The target is a DUF6968 domain-containing protein from Streptomycetaceae, possibly a single domain of a longer chain. Its binding site spans a helix, the neighbouring strands and several loops, and the binder is an 81-residue helical minibinder.

Target sequence: MPELGQVIARRELTSTAADGSTHPVVLEVGMPVQVPAEGGDWYCPCRISGRAGSVERVTAIWGVDSWQALLLALSLFPAELGYGRAPELSWNGGADLALWPDPARYGDDQSDEGGRQQTEARPD

Starting binder sequence: NKELSEAEKEFFIIVESLIDVLEKYHEAKEKGEDTSELKEEFKKLFERLSSVFFENKLNSELVKLFFVNAELHFRKIMASN

Co-folded model of the target and the binder:
Amino acid sequence: MPELGQVIARRELTSTAADGSTHPVVLEVGMPVQVPAEGGDWYCPCRISGRAGSVERVTAIWGVDSWQALLLALSLFPAELGYGRAPELSWNGGADLALWPDPARYGDDQSDEGGRQQTEARPD
Amino acid sequence: NKELSEAEKEFFIIVESLIDVLEKYHEAKEKGEDTSELKEEFKKLFERLSSVFFENKLNSELVKLFFVNAELHFRKIMASN
């Protein structure tokens, strides 16, 4: 049975119940673990805590190396909570939980007004 | 714009089942228990996952990431005996 181990990434989200009360929902990723048995496969433990209607447990996300295991564990959260699948959750007061990289989320969006200011490229 | 299509929703439901089966498979192997039923369950889930993936031409980065991982595990598990 996997243990979370050393937590290497954590995000606290806010869940808003139907009556308007709020409580934390916590996402945690632990240090990837290489199984000592034959094969040497890796898993990355992760957990979602405090979400209503969910069983709170550590989930092991398997990969062929620590890179893949970690990437998939991080990717599980947008798969489970993104895309409107967790409308009760917010982060930093907003509905965008920022669980998957999106350059527009972190960039300056003033380019919309100057949308024709692109650098030249040779069309062929 | 940020919502999953119905096919993508089904894809991720199957992925959740595959994650659970994979965990049970590794626990059974660690305990030296028989894995034949878990391998058959994994095969059936992976076949469903493949059908959803290819029939609907799913192409998002996140979907492809999980599909490639599932395929790697399928090949490894089926080759183990």

The target's helix presents Gln68, Leu71, Leu72, Ser75, Leu76, Ala79 and Glu80, beside a strand running from Thr59 through Trp62. Target residues Asp41, Arg57, Tyr83, Arg85 and Trp100 lie around them. The binder meets this surface with helices 1 and 3 and its N-terminal loop.

All structures here are predictions, and every effect on binding is computed from them rather than measured. Each round mutates the parent sequence, meaning the best design so far, and is compared with it.

Round 1 makes E23R in helix 1, where binder Glu23 forms a salt bridge with target Arg57. The predicted effect is negative, and the parent sequence stays. The variant has no reliable pose, so its contacts are unknown, but a positive charge facing Arg57 would plausibly turn attraction into repulsion.

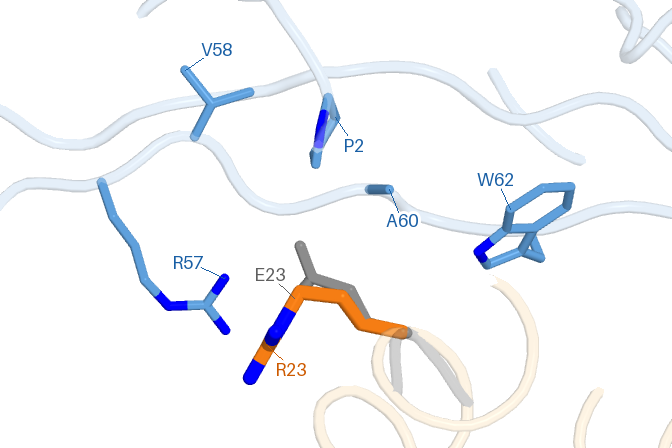
E23R overlaid on the parent's pose near target Arg57, Ala60 and Trp62, with the old side chain gray, the new one orange and target residues blue. Throughout, dashed lines are the polar contacts of just the one model drawn; some don't hold up in repeat predictions, and the text doesn't count them.

Round 2 combines E16A, H26R and L65M. Binder Glu16 pairs with target Arg85 while lying near the like-charged Glu80, binder His26 rests on target Trp62, and binder Leu65 packs against target Leu71 and Leu72. Computed binding goes down sharply and the set is dropped. The complex cannot be modelled with confidence, and with three contact sites disturbed, no single mutation can be blamed.

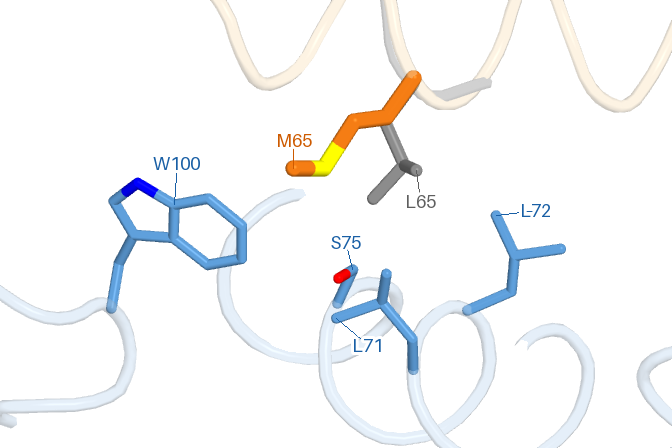
L65M overlaid on the parent's pose, with target Leu71, Leu72, Ser75 and Trp100.

Round 3 pairs E23K with L65D, changing the binder's partner for target Arg57 and its contact with target Leu71 and Leu72. The predicted effect is strongly negative, so neither is kept. No dependable pose emerges. Lysine may repel Arg57, and aspartate would be costly to bury against leucines.

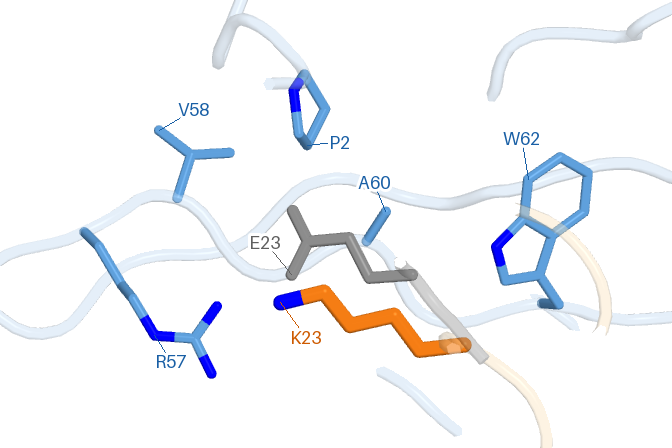
E23K with target Arg57, Ala60 and Trp62.

In round 4, H26F and L65F replace the binder histidine on target Trp62 and the leucine on target Leu71 and Leu72. Computed binding goes down by a wide margin, and the parent sequence stands. The binder's placement is uncertain. Both new side chains are hydrophobic, so the trouble may be ring bulk at position 65 or lost polarity at 26.

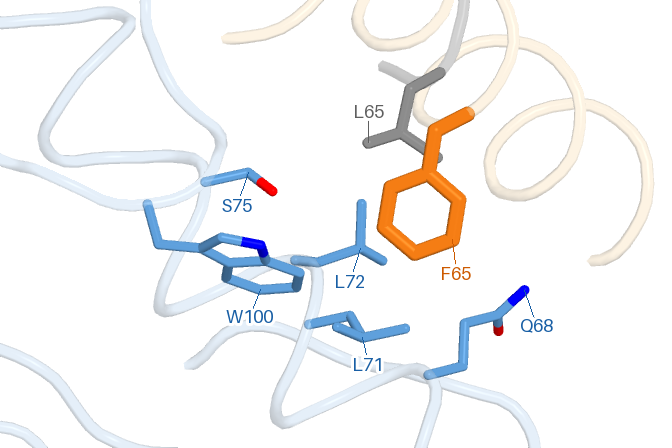
L65F with target Gln68, Leu71, Leu72, Ser75 and Trp100.

Round 5 makes E27D, L65F and L72V. Binder Glu27 grazes target Met1, binder Leu65 sits on the target's two leucines, and binder Leu72 packs against target Val64. The effect is predicted to be negative and the variant is set aside, again without a trustworthy pose. L65F is shared with round 4, which makes it a suspect, although neither round isolates it.

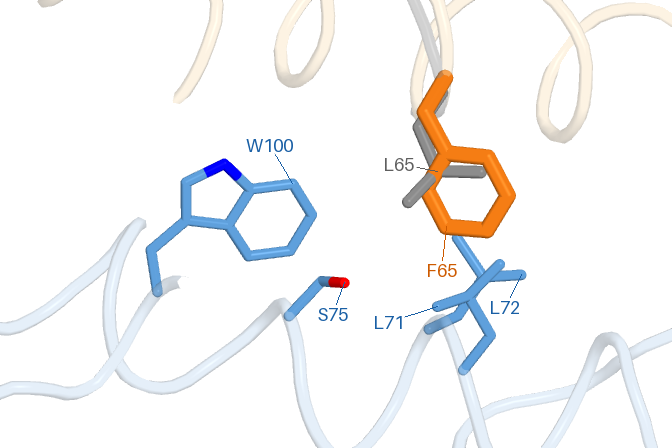
L65F overlaid on the parent's pose beside target Leu71, Leu72 and Trp100.

Round 6 tests L72Q in helix 3, where the binder's leucine contacts target Val64. Computed binding goes up, and the variant becomes the parent sequence. Binder Gln72 forms a hydrogen bond with target Gln68. This spot borders both a nonpolar and a polar side chain, and a polar residue appears to suit it better than leucine.

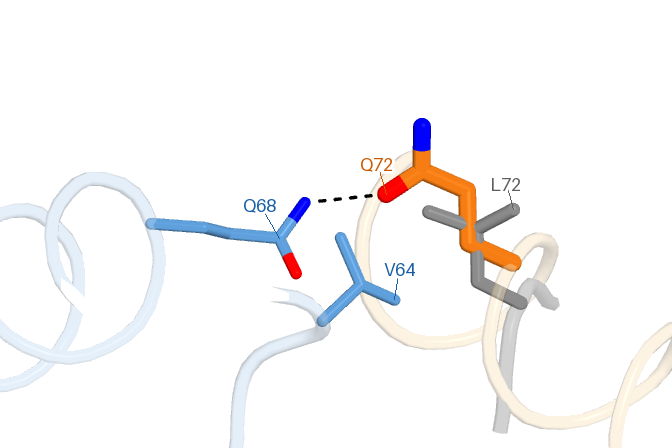
L72Q with target Val64 and Gln68.

Round 7 makes N69P. Binder Asn69 hydrogen-bonds to the backbone of target Trp62 and to target Gln68, and packs against Gln68 and Leu72. The predicted effect is negative, so asparagine stays. Proline keeps the packing but makes neither hydrogen bond, and binder Leu62 loses touch with target Ser75. The missing bonds and proline's tendency to distort a helix probably both matter.

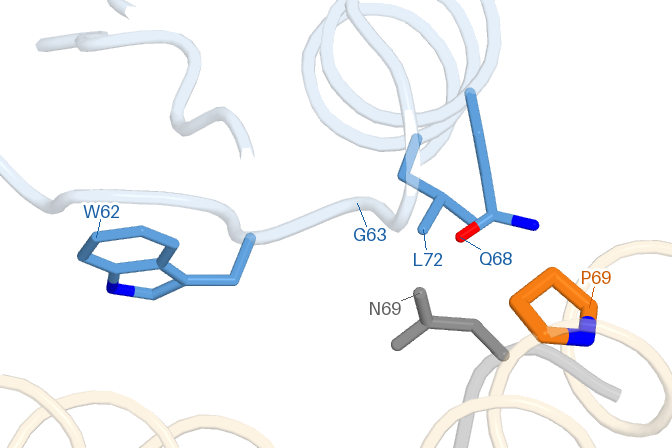
N69P with target Trp62, Gly63, Gln68 and Leu72.

Round 8 brings E16R, L22K and E23N to helix 1. Binder Glu16 lies near target Glu80, binder Leu22 packs on target Trp62, and binder Glu23 pairs with target Arg57. Together their predicted effect is positive, and all are carried forward.

Binder Arg16 now forms a salt bridge with target Glu80 and a hydrogen bond with target Thr59. Binder Lys22 still lies against target Trp62, while Asn23 hydrogen-bonds to that tryptophan and to the backbone of target Ala60. Elsewhere, binder Lys29 pairs with target Glu38, and binder Asn69 loses its bond to target Gln68. Better charge matching and new bonds to the strand may explain the gain, though the credit cannot be divided. In this combination, the salt bridge at position 23 is dispensable.

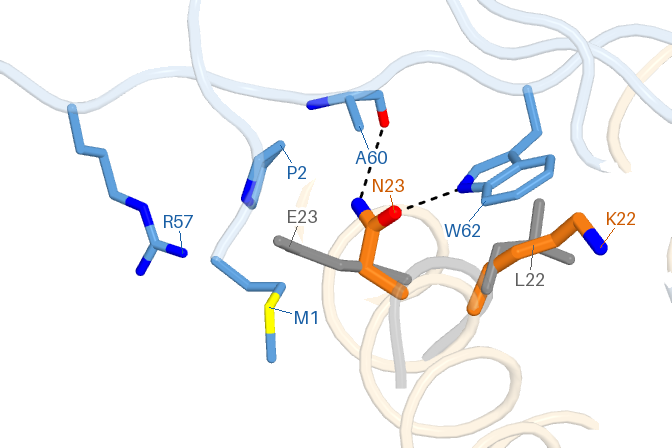
E23N and L22K with target Arg57, Ala60 and Trp62.

Round 9 makes K2R and L4M in the binder's N-terminal loop, where Lys2 brushes target Tyr83 and Leu4 packs against it. Computed binding goes up, and both join the parent sequence. Binder Arg2 only skims target Tyr83 and Gly84. Binder Met4 packs against target Tyr83 and Arg85 and makes a backbone-to-backbone hydrogen bond with Tyr83. The pair may help the loop settle against the target.

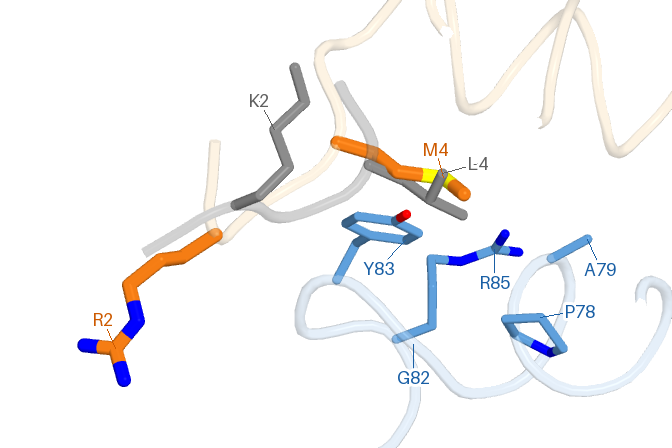
L4M and K2R with target Ala79, Tyr83 and Arg85.

Round 10 tests H73Q. Binder His73 packs against target Trp62 and hydrogen-bonds to its backbone. The predicted effect is positive, and the mutation is adopted. Glutamine makes only glancing contact with target Asp41, Trp62, Gly63 and Val64, so its own contacts do not explain the result. However, binder Asn69 regains its hydrogen bond and packing with target Gln68, suggesting that removing the ring lets this neighbour sit better.

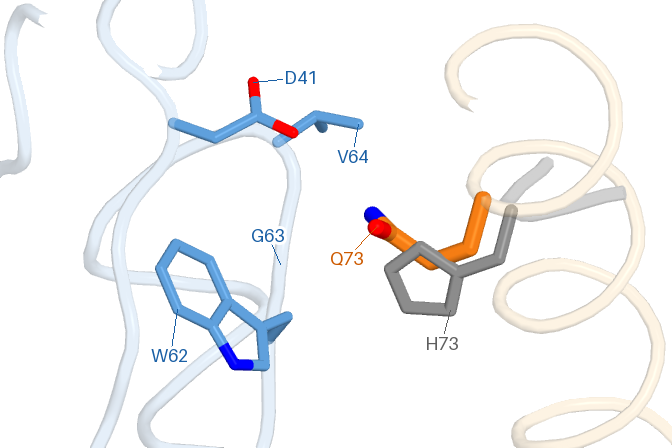
H73Q with target Asp41, Trp62, Gly63 and Val64.

Round 11 combines I19T and E61V. Binder Ile19 packs against target Ile61, and binder Glu61 just reaches target Trp100. Computed binding goes down, leaving the parent sequence in place. Binder Val61 remains marginal, and Thr19 only grazes target Thr59, Ala60 and Ile61. The binder also loses Met4's backbone bond to target Tyr83 and Asp20's salt bridge to target Arg57. Reduced hydrophobic packing at position 19 is a likely contributor, though it is not isolated.

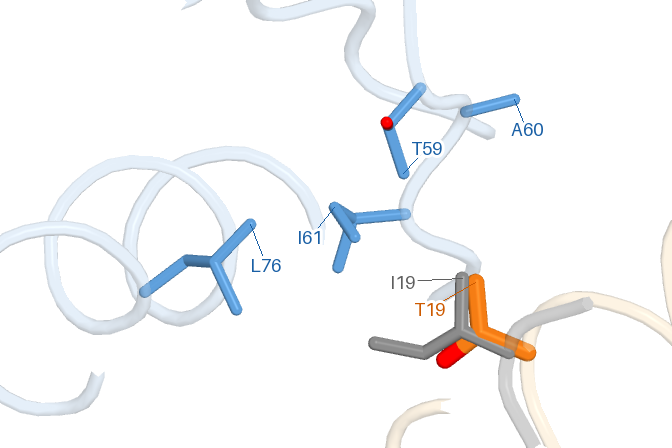
I19T with target Thr59, Ala60, Ile61 and Leu76.

Round 12 makes Q72E, where binder Gln72 packs on target Val64 and hydrogen-bonds to target Gln68. The predicted effect is neutral, and glutamine is retained. Glutamate touches both only lightly, and binder Asn69 also lets go of Gln68. Polarity at position 72 may therefore matter more than that particular hydrogen bond.

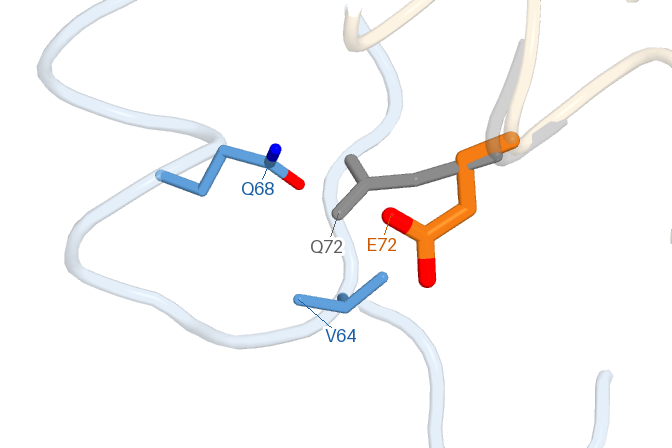
Q72E with target Val64 and Gln68.

In round 13, L65V shortens a binder side chain that contacts target Leu71, Leu72 and Trp100. Computed binding holds about level, and the parent sequence is unchanged. Valine reaches only target Leu72. A compact hydrophobic residue seems sufficient here, whereas methionine, aspartate and phenylalanine appear only in combinations that fare worse.

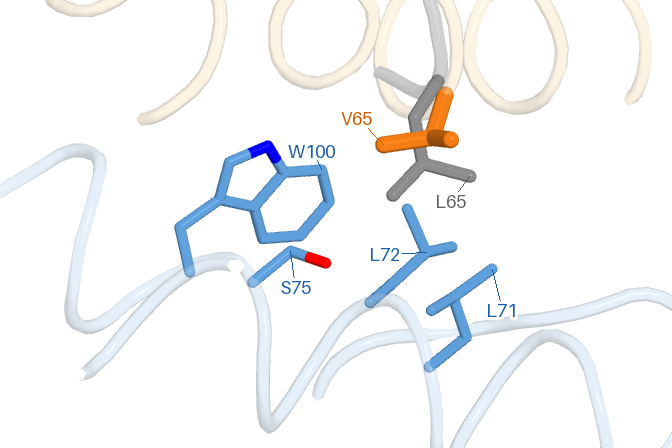
L65V with target Leu71, Leu72, Ser75 and Trp100.

Round 14 tests M4F. Binder Met4 packs against target Ala79, Tyr83 and Arg85, with a backbone bond to Tyr83. There is little change in computed binding, so methionine stays. Phenylalanine preserves all these contacts, and binder Glu3 adds packing against target Tyr83 and Gly84. The site apparently has room for either large nonpolar side chain.

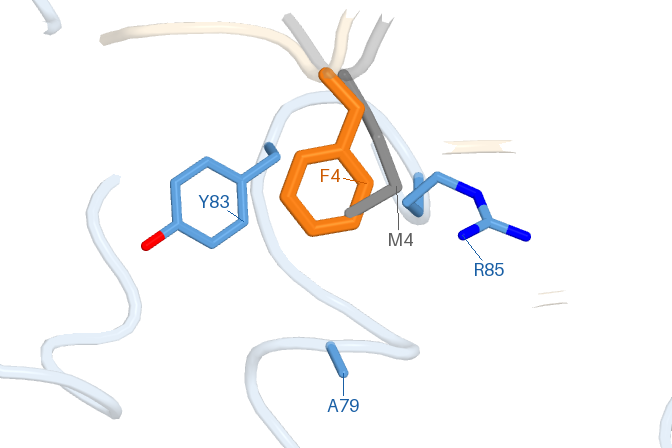
M4F with target Ala79, Tyr83 and Arg85.

Round 15 makes F12Y, E61T and L62K. Binder Phe12 rests on target Ala79, binder Glu61 skims target Trp100, and binder Leu62 nestles among target Ser75, Pro78, Ala79, Tyr83 and Trp100. The predicted effect is negative, and none is kept. Binder Tyr12 holds its contact, Thr61 has no steady partner, and Lys62 retains only target Ser75 and Trp100. Binder Met4 also loses its backbone bond. A charge in the largely nonpolar pocket around position 62 is a plausible cause, but the other mutations may contribute.

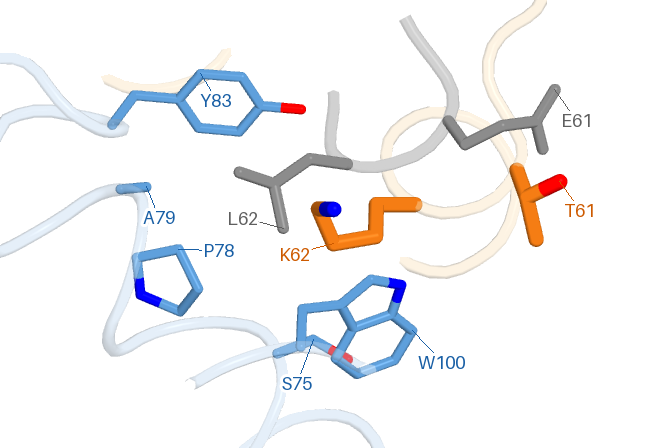
L62K and E61T with target Ser75, Pro78, Ala79, Tyr83 and Trp100.

Round 16 applies F66V, N69M and K76I to helix 3. Binder Phe66 covers target Leu72, Ser75 and Leu76, binder Asn69 hydrogen-bonds to target Trp62 and Gln68, and binder Lys76 pairs with target Asp41. Computed binding goes down steeply, and the set is discarded.

The pose shifts. Binder Val66 touches only target Leu72, Met69 packs along the target helix without hydrogen bonds, and Ile76 lies on target Val64. Binder Gln73 picks up bonds to target Trp62 and Gln68, but binder Met4 and Asp20 lose their polar links. Removing broad packing and polar anchors together probably lets the binder slide.

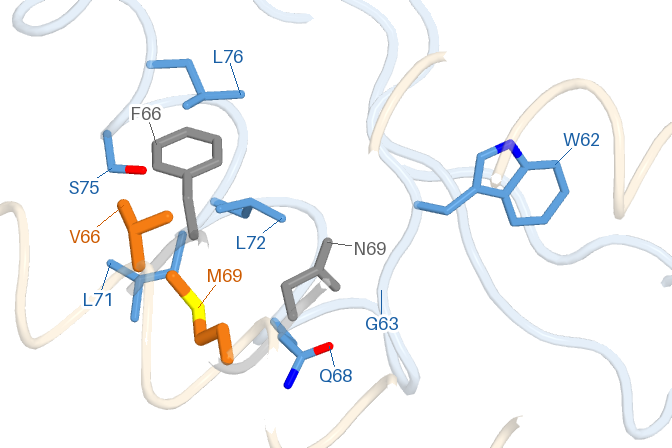
N69M and F66V with target Trp62, Gln68, Leu71, Leu72, Ser75 and Leu76.

Round 17 tests I19H, replacing the binder isoleucine that packs against target Ile61. The effect on predicted binding is negative, and isoleucine stays. Histidine contacts target Ile61 and Trp62 and bonds to the Trp62 backbone, while binder Lys22 pairs with target Asp41. Yet binder Asn23 loses its bond to target Ala60, and binder Met4 its bond to target Tyr83. As with threonine, a more polar residue here seems to unsettle contacts elsewhere.

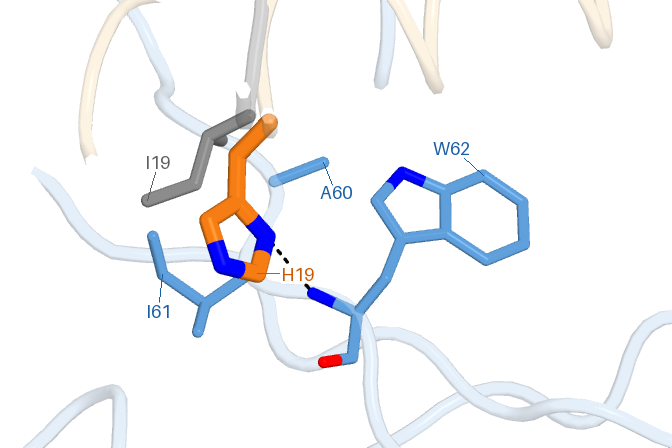
I19H with target Ala60, Ile61 and Trp62, the parent binder overlaid on the variant's pose.

The best design overall comes from round 10 and carries K2R, L4M, E16R, L22K, E23N, L72Q and H73Q. Its computed binding is far above that of the starting binder, and its interface is predicted with confidence.

Final binder sequence: NREMSEAEKEFFIIVRSLIDVKNKYHEAKEKGEDTSELKEEFKKLFERLSSVFFENKLNSELVKLFFVNAEQQFRKIMASN

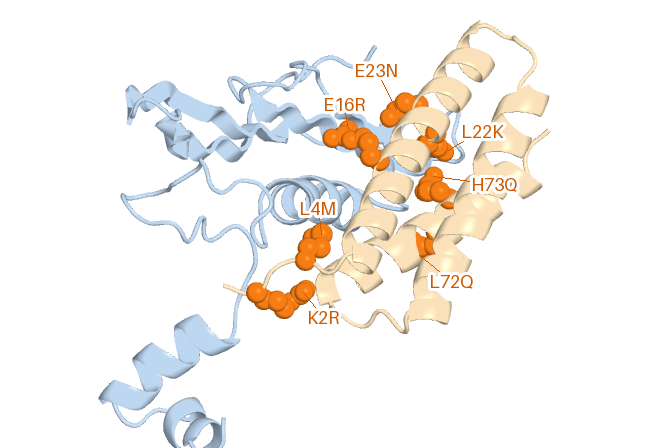
The final complex, with the target pale blue, the binder pale orange and side chains that differ from the start as orange spheres.

For this target, the predictions favor a nonpolar core ringed by matched polar contacts. Binder Leu62, Phe66 and a compact leucine or valine at 65 cover the target helix, with Phe12 on target Ala79 and Ile19 on target Ile61. Methionine or phenylalanine at binder position 4 lies against target Tyr83.

Around that core, the favored binder has asparagines at 23 and 69 bonding to the target strand's backbone, glutamine or glutamate at 72, and glutamine rather than histidine at 73. Its Arg16, Asp20, Lys22 and Lys76 pair with target Glu80, Arg57, Glu38 and Asp41, respectively, while its His26 lies on target Trp62 and bonds to Glu38.

Single mutations argue against arginine at binder position 23, proline at 69 and histidine at 19. Less certainly, because they are seen only in combinations, the predictions also disfavor lysine at 23, threonine at 19, a charge at 62 or 65, an aromatic ring at 65, and stripping the contacts at 66, 69 and 76 together.